# Minibinder design review: an ArsR family transcriptional regulator

The target is an ArsR family transcriptional regulator from Cutibacterium granulosum.

Target sequence: MGKYEDQPDREAIRLVHVCRALGDPLRLEAAALLFEAGELRCGDLAKSLGVPLSTLSPHLKTLREAGVTSARKEGTTRWSSLRVDDLNARFPGLVTALVAERSDHS

Starting binder: SSIEEILEAAKKILKELESQDDDITEIAKALAKLLIEEAEAYLNSDDDDDDDSSSSSSSSLSETSFKFLLKLLKKMVEESRRRRSS

This is the structural model for those sequences.
């Protein structure tokens, strides 16, 4: 198991921070991909989003600091995942609605 | 403007939720209140007397972000309704 980077405890996650972090198209798509995959290498996530990793990295920092994602470093590899259990515990219905919003467009 | 329309929609939704108290509805109310506060800040940003005087003093959210948050709010309302439906 790699080392986790700084992130707020579950009880410190605030709805306003989550919503601001998800209020960007790139960050929203990143969160949705992480939900579907469970966990992705940051390089693979950047590839799926069609952006350079250097473009994605500050967005991942924003998501992590808001408590939306968790990041762990394992050797030279950085993994990102959506904090589904924490978000469900803090904001019942939010993750479900996020997934439903994504699947709503054609 | 579309932000004014989003503000009005969020207010209407919050009003409709006020009589309900399940756990999903409480989060939807919080999201609605957040959306209202951010939209009002956005619409009031034509006042430039902030000490910072920069764009971040109004709202950190873009129009695209407001549209997303309103859609998310509506999905949470739908989830709450589905849960209450027999």
């Amino acid at each position: 198991m790699g080392k986790y980077e700084d992130q707020p405890d579950r009880e410190a996650i605030r709805l306003v921070h989550v919503c601001r972090a998800l209020g960007d198209p790139l960050r929203l798509e990143a969160a949705a991909l992480l939900f579907e995959a469970g966990e992705l290498r940051c390089g693979d996530l950047a590839k799926s989003l069609g952006v350079p990793l250097s473009t994605l990295s500050p967005h991942l920092k924003t998501l992590r600091e808001a408590g939306v994602t968790s990041a762990r470093k394992e050797g030279t590899t950085r993994w990102s995942s959506l904090r589904v259990d924490d978000l469900n515990a803090r904001f019942p219905g939010l993750v479900t609605a996020l997934v439903a919003e994504r699947s709503d467009h054609s | 403007s579309s932000i004014e329309e989003i503000l009005e929609a969020a207010k209407k939704i919050l009003k409709e939720l006020e009589s309900q108290d399940d756990d999903i509805t409480e989060i939807a109310k919080a999201l609605a209140k957040l959306l209202i506060e951010e939209a009002e800040a956005y619409l009031n940003s034509d006042d430039d007397d902030d000490d910072d005087s920069s764009s971040s003093s109004s709202s950190s959210l873009s129009e695209t972000s407001f549209k997303f948050l309103l859609k998310l709010l509506k999905k949470m309302v739908e989830e709450s309704r589905r849960r209450r439906s027999s």

Every structure and outcome here is a computed prediction, and none is a laboratory measurement.

## Step 1: Binder positions 27 and 72

Isoleucine 27 to phenylalanine comes paired with leucine 72 to lysine. Ile27, in the binder's second helix, rests on target Phe91 and Pro92; Leu72, in its third, lies against target Leu94, Ala97 and Leu98.

If tested, the pair should come out far behind the starting design, which stays. No reliable bound arrangement emerges. A bulky ring may crowd the first patch, or a charge may suit the second, nonpolar one poorly; the effects cannot be separated.

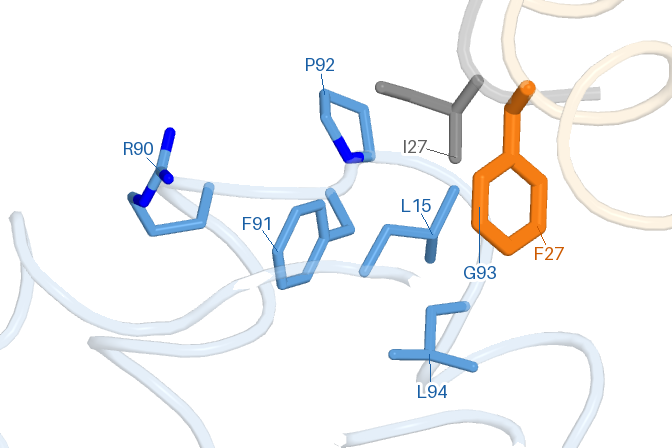
Isoleucine 27 to phenylalanine near target Phe91 and Pro92, with the old side chain gray, the new one orange and target residues blue. Only one of the repeated predictions is pictured each time, with dashes for its possible hydrogen bonds; the discussion ignores those that don't recur across predictions.

## Step 2: Binder position 60

Serine 60 to leucine changes a loop residue that only grazes target Arg20.

In this binder, the mutation is predicted to be neutral for binding and is not kept. Leu60 settles against Arg20 while binder Lys75 loses close packing with target Asp104, so gain and loss may cancel.

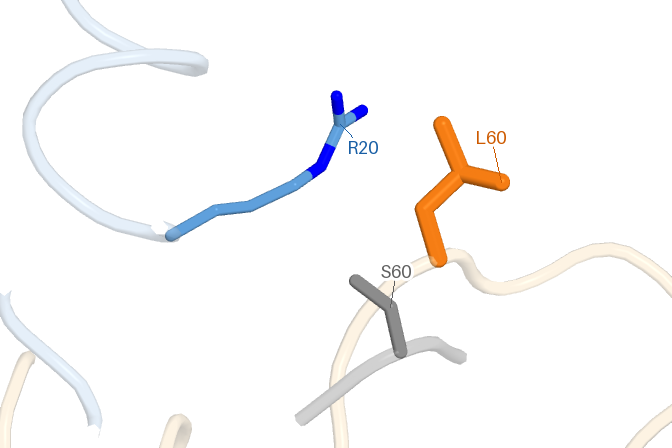
Serine 60 to leucine beside target Arg20.

## Step 3: Binder position 30

Alanine 30 to threonine alters a second-helix residue in faint contact with target Leu15.

Relative to the starting design, it weakens the predicted association and is dropped. Thr30 finds no lasting partner, and the binder shifts. Its Ile27 reaches target Leu15 and its Lys71 pairs with target Glu101, but contacts with target Arg20, Gly93 and Leu98 are lost. A branched, polar side chain may not fit here.

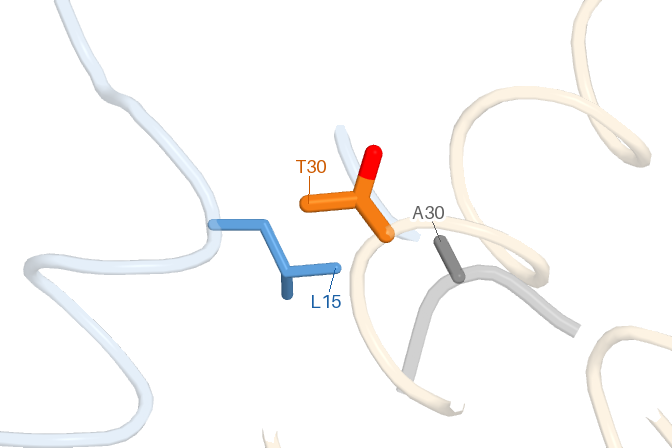
Alanine 30 to threonine beside target Leu15.

## Step 4: Binder positions 23 and 31

Aspartate 23 to threonine accompanies leucine 31 to arginine, both in the second helix. Asp23 touches target Pro92, and Leu31 brushes target Leu15 and Cys19.

The short version: likely much worse binding, so neither is kept. The complex cannot be placed with confidence. Arginine's charge in nonpolar surroundings is a plausible cause, but the threonine may contribute.

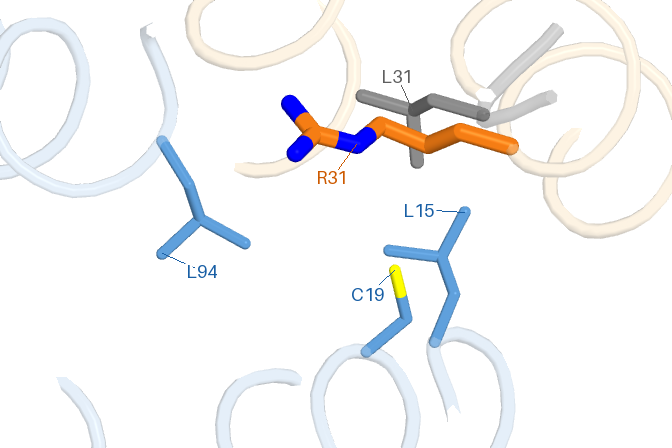
Leucine 31 to arginine near target Leu15, Cys19 and Leu94.

## Step 5: Binder position 68

Phenylalanine 68 to histidine replaces a third-helix ring that contacts target Leu22, Gly23, Leu28 and Leu98.

Versus the starting design, it is predicted to bind worse and is set aside. His68 keeps Leu28 and reaches Pro25 but leaves the others. Its polar ring probably suits this largely hydrophobic surface less well.

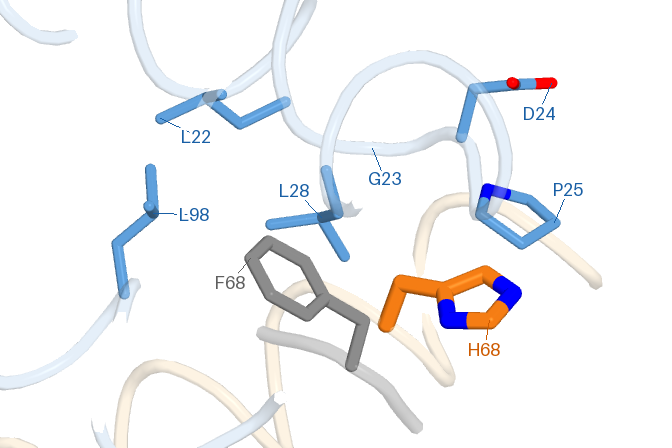
Phenylalanine 68 to histidine among target Leu22, Gly23, Pro25, Leu28 and Leu98.

## Step 6: Binder position 79

Glutamate 79 to glutamine removes a charge from a third-helix residue that just skims target Thr96.

If tested, it should come out ahead, and it becomes the best design so far. Gln79 lies against target Gly93 and Thr96 and hydrogen-bonds to the Gly93 backbone. Unlike charged glutamate, an amide can donate to a backbone carbonyl, which probably outweighs the packing lost at binder Ile24 and Lys75.

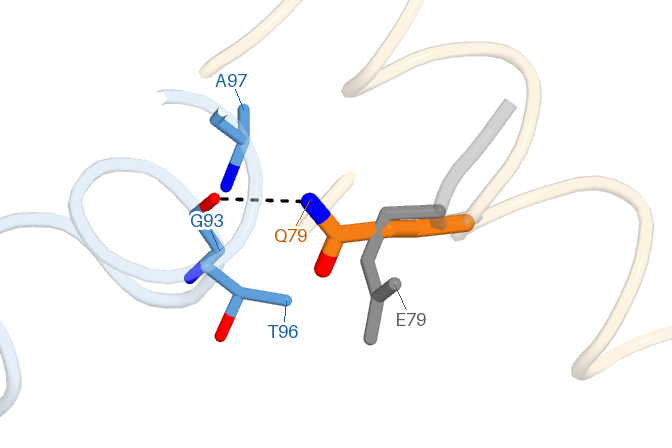
Glutamate 79 to glutamine near target Gly93, Thr96 and Ala97.

## Step 7: Binder positions 61 and 75

Leucine 61 to phenylalanine joins lysine 75 to histidine. Loop residue Leu61 now touches target Gly23; third-helix Lys75 lies along target Ala97 and Ala100 and forms a salt bridge with Asp104.

Introduced together, they are a predicted improvement for binding, and both carry forward. Phe61 covers target Cys19 and Arg20. His75 keeps the alanine contacts and trades the salt bridge for packing and a hydrogen bond with target Glu101. Either ring could account for the gain.

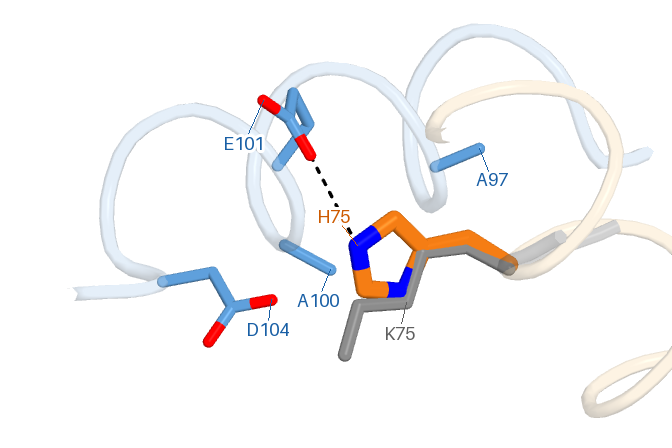
Lysine 75 to histidine near target Ala97, Ala100, Glu101 and Asp104.

## Step 8: Binder position 68

Phenylalanine 68 to isoleucine replaces the ring now touching target Leu22, Gly23, Leu28, Leu98 and Glu101.

Relative to the best design so far, it strengthens the predicted association and is adopted. Ile68 sits against target Gly23, Asp24 and Pro25, while binder Thr64 gains Pro25 and binder Ser65 regains Gly23. A compact nonpolar side chain may let the helix settle against this target loop. Histidine also gave up leucine contacts, so its polarity or shape may explain its different result.

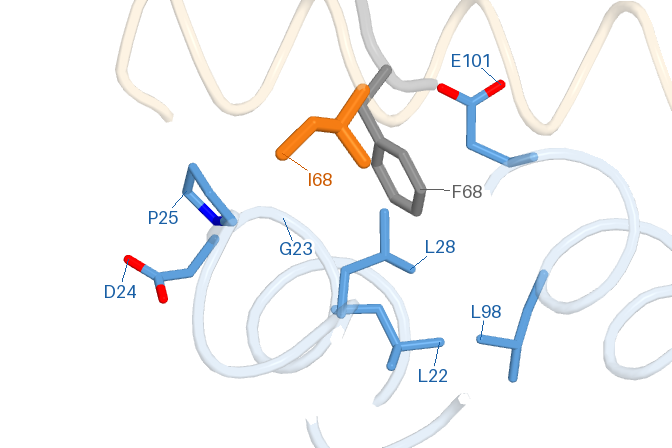
Phenylalanine 68 to isoleucine near target Gly23, Asp24, Pro25 and Leu28.

## Step 9: Binder positions 69 and 72

Leucine 69 to methionine comes with leucine 72 to lysine, both in the third helix. Leu69 touches target Cys19, and Leu72 touches target Ala97 and Glu101.

In short: likely far worse binding, and both are discarded. Met69 moves to target Gly23, and Lys72 hydrogen-bonds to the backbone of target Leu98 and Glu101. The binder shifts, its Ile24 and Ile27 losing target Pro92 and its Leu34 losing target Val16. Lys72 is the common suspect with step 1, but it is never tried alone.

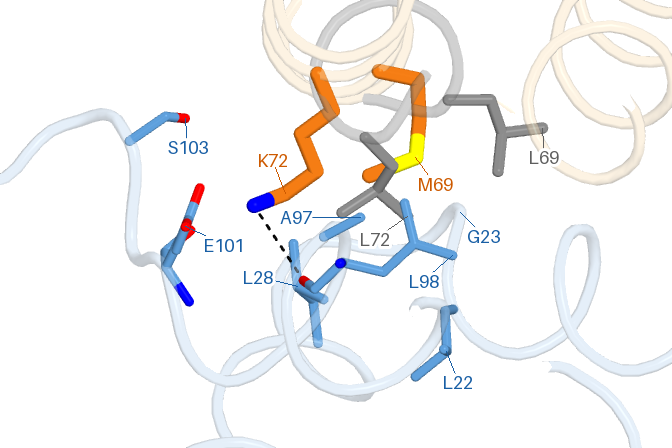
Leucine 72 to lysine and leucine 69 to methionine near target Gly23, Leu98 and Glu101.

## Step 10: Binder positions 27 and 69

Isoleucine 27 to threonine is paired with leucine 69 to valine. Ile27 rests on target Phe91 and Pro92, and Leu69 on target Cys19.

Versus the best design so far, the pair is expected to bind about equally well and is not kept. Thr27 retains Phe91 and hydrogen-bonds to the Pro92 backbone; Val69 retains Cys19. The smaller residues seem to preserve enough contact, although opposing effects could cancel.

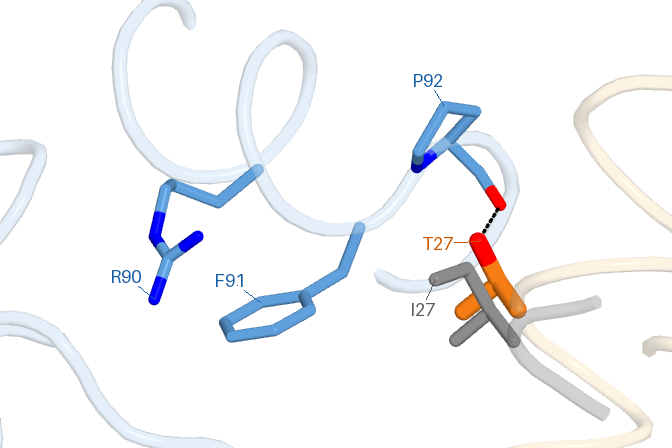
Isoleucine 27 to threonine near target Arg90, Phe91 and Pro92.

## Step 11: Binder position 69

Leucine 69 to histidine puts a polar ring where leucine meets target Cys19.

If tested, it should fall behind the best design so far, which stands. His69 touches target Cys19 and Gly23 and hydrogen-bonds to the Cys19 backbone. However, binder Ser65 and His75 lose their hydrogen bonds to target Gly23 and Glu101, respectively. The ring may disturb how the helix sits.

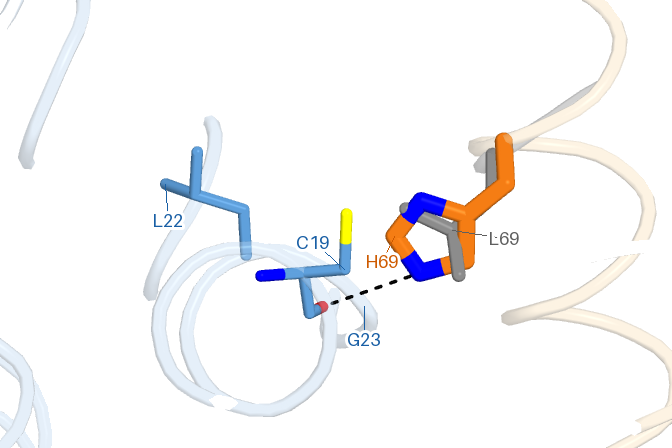
Leucine 69 to histidine near target Cys19, Leu22 and Gly23.

## Step 12: Binder position 71

Lysine 71 to arginine keeps the charge on a third-helix residue lying against target Glu101.

The mutation is a neutral change for predicted binding and is left out. Arg71 adds a salt bridge to Glu101, which may be worth little because water competes for both charges.

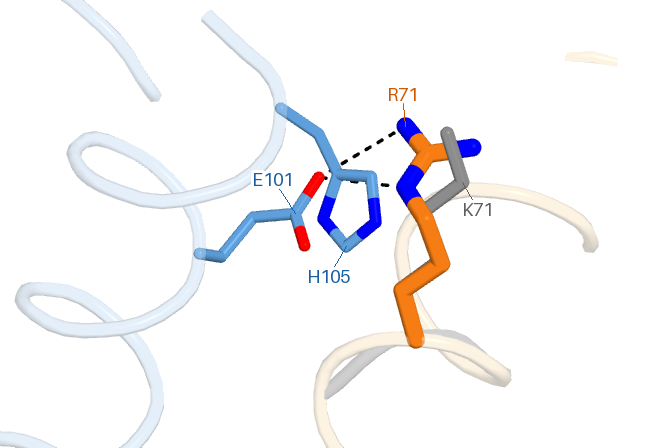
Lysine 71 to arginine near target Glu101 and His105.

## Step 13: Binder position 24

Isoleucine 24 to glutamine changes a second-helix residue nestled against target Pro92 and Gly93.

Relative to the best design so far, it greatly weakens the predicted association and is rejected. Gln24 holds no stable contact, binder Asp23 leaves Pro92, and binder Gln79 loses its packing against Gly93. A hydrophobic side chain here apparently steadies its neighbours too.

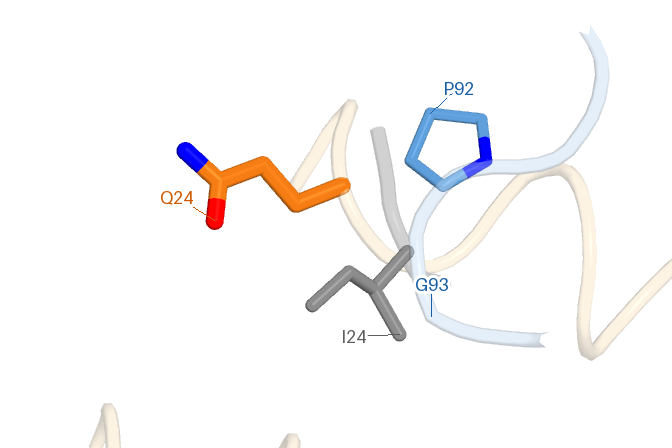
Isoleucine 24 to glutamine beside target Pro92 and Gly93.

## Step 14: Binder position 24

Isoleucine 24 to valine shortens the same side chain over target Pro92 and Gly93.

The short version: likely no change in binding, so isoleucine stays. Val24 keeps both partners, and binder Phe61 regains target Cys19. Together with glutamine, this suggests that a branched hydrocarbon matters more than its exact length.

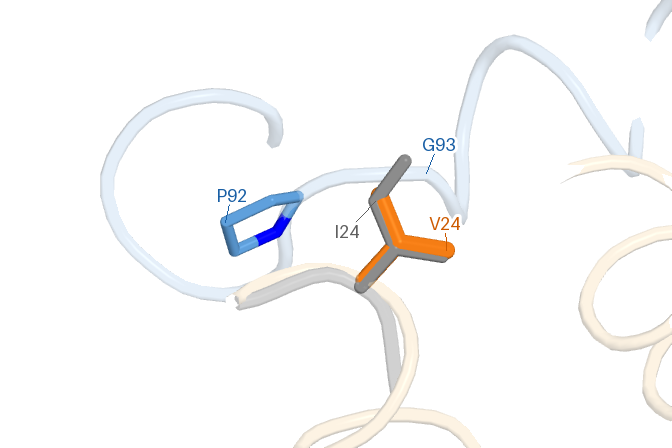
Isoleucine 24 to valine beside target Pro92 and Gly93.

## Step 15: Binder position 71

Lysine 71 to methionine removes the positive charge next to target Glu101.

Versus the best design so far, it is predicted to bind about as well and is not adopted. Met71 still touches Glu101, although binder Leu72 no longer does. With lysine, arginine and methionine level, charge seems unimportant here.

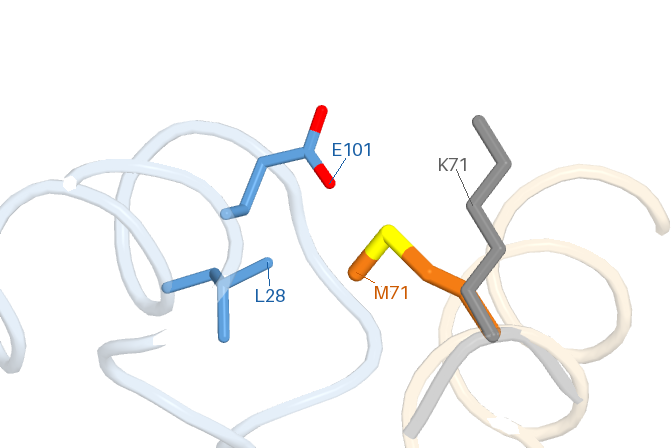
Lysine 71 to methionine near target Leu28 and Glu101.

## Step 16: Binder position 69

Leucine 69 to glutamate introduces an acid where leucine contacts target Cys19.

If tested, it should come out far behind the best design so far, and it is dropped. Glu69 still touches Cys19, and binder Glu38 gains a salt bridge with target Arg20, so the contacts alone explain little. Shielding a carboxylate from water is probably costly, consistent with polar histidine losing ground while valine is tolerated in step 10.

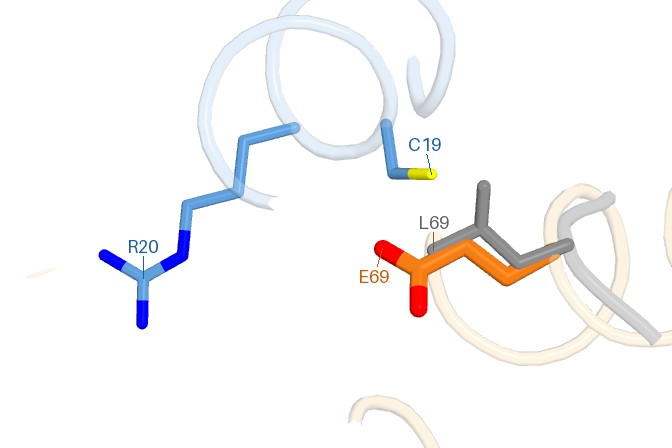
Leucine 69 to glutamate near target Cys19 and Arg20.

## The resulting design

The best design overall comes from step 8 and carries glutamate 79 to glutamine, leucine 61 to phenylalanine, lysine 75 to histidine and phenylalanine 68 to isoleucine. It is predicted to bind far better than the start, with a confidently modelled interface.

Final binder: SSIEEILEAAKKILKELESQDDDITEIAKALAKLLIEEAEAYLNSDDDDDDDSSSSSSSSFSETSFKILLKLLKHMVEQSRRRRSS

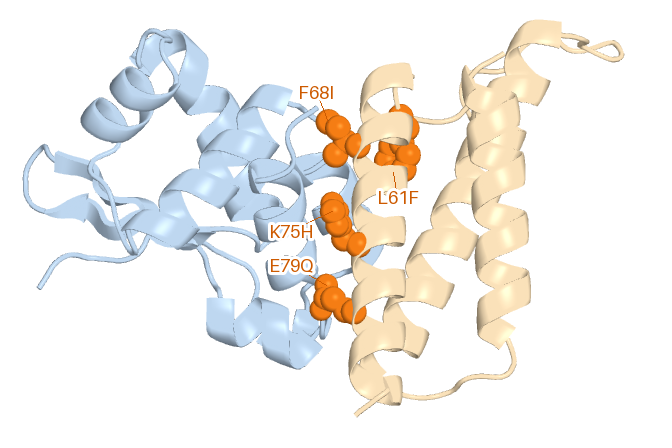
The final complex, with the target pale blue, the binder pale orange and side chains that differ from the start as orange spheres.

## What this target wants

At the target's Phe91 to Gly93 loop, the predictions favor isoleucine or valine at binder position 24, isoleucine at 27 (threonine is tolerated in a pair), and glutamine at 79 to hydrogen-bond with the backbone.

Along target Cys19 to Pro25, they favor isoleucine at binder position 68 and an aliphatic residue such as leucine at 69, with binder Ser65 bonding to the Gly23 backbone. Binder Phe61 against target Arg20 and binder His75 against target Ala97, Ala100 and Glu101 are favored as a pair. Binder Leu34, Leu72 and Met76 supply further nonpolar contact, while positions 60 and 71 accept the substitutions tried without benefit.

The predictions argue against binder glutamine at 24, threonine at 30, histidine at 68, and histidine or glutamate at 69. Lysine at 72 and arginine at 31 are suspect, though seen only in combinations. Overall, they favor well-fitted nonpolar contacts and selected hydrogen bonds over added charge.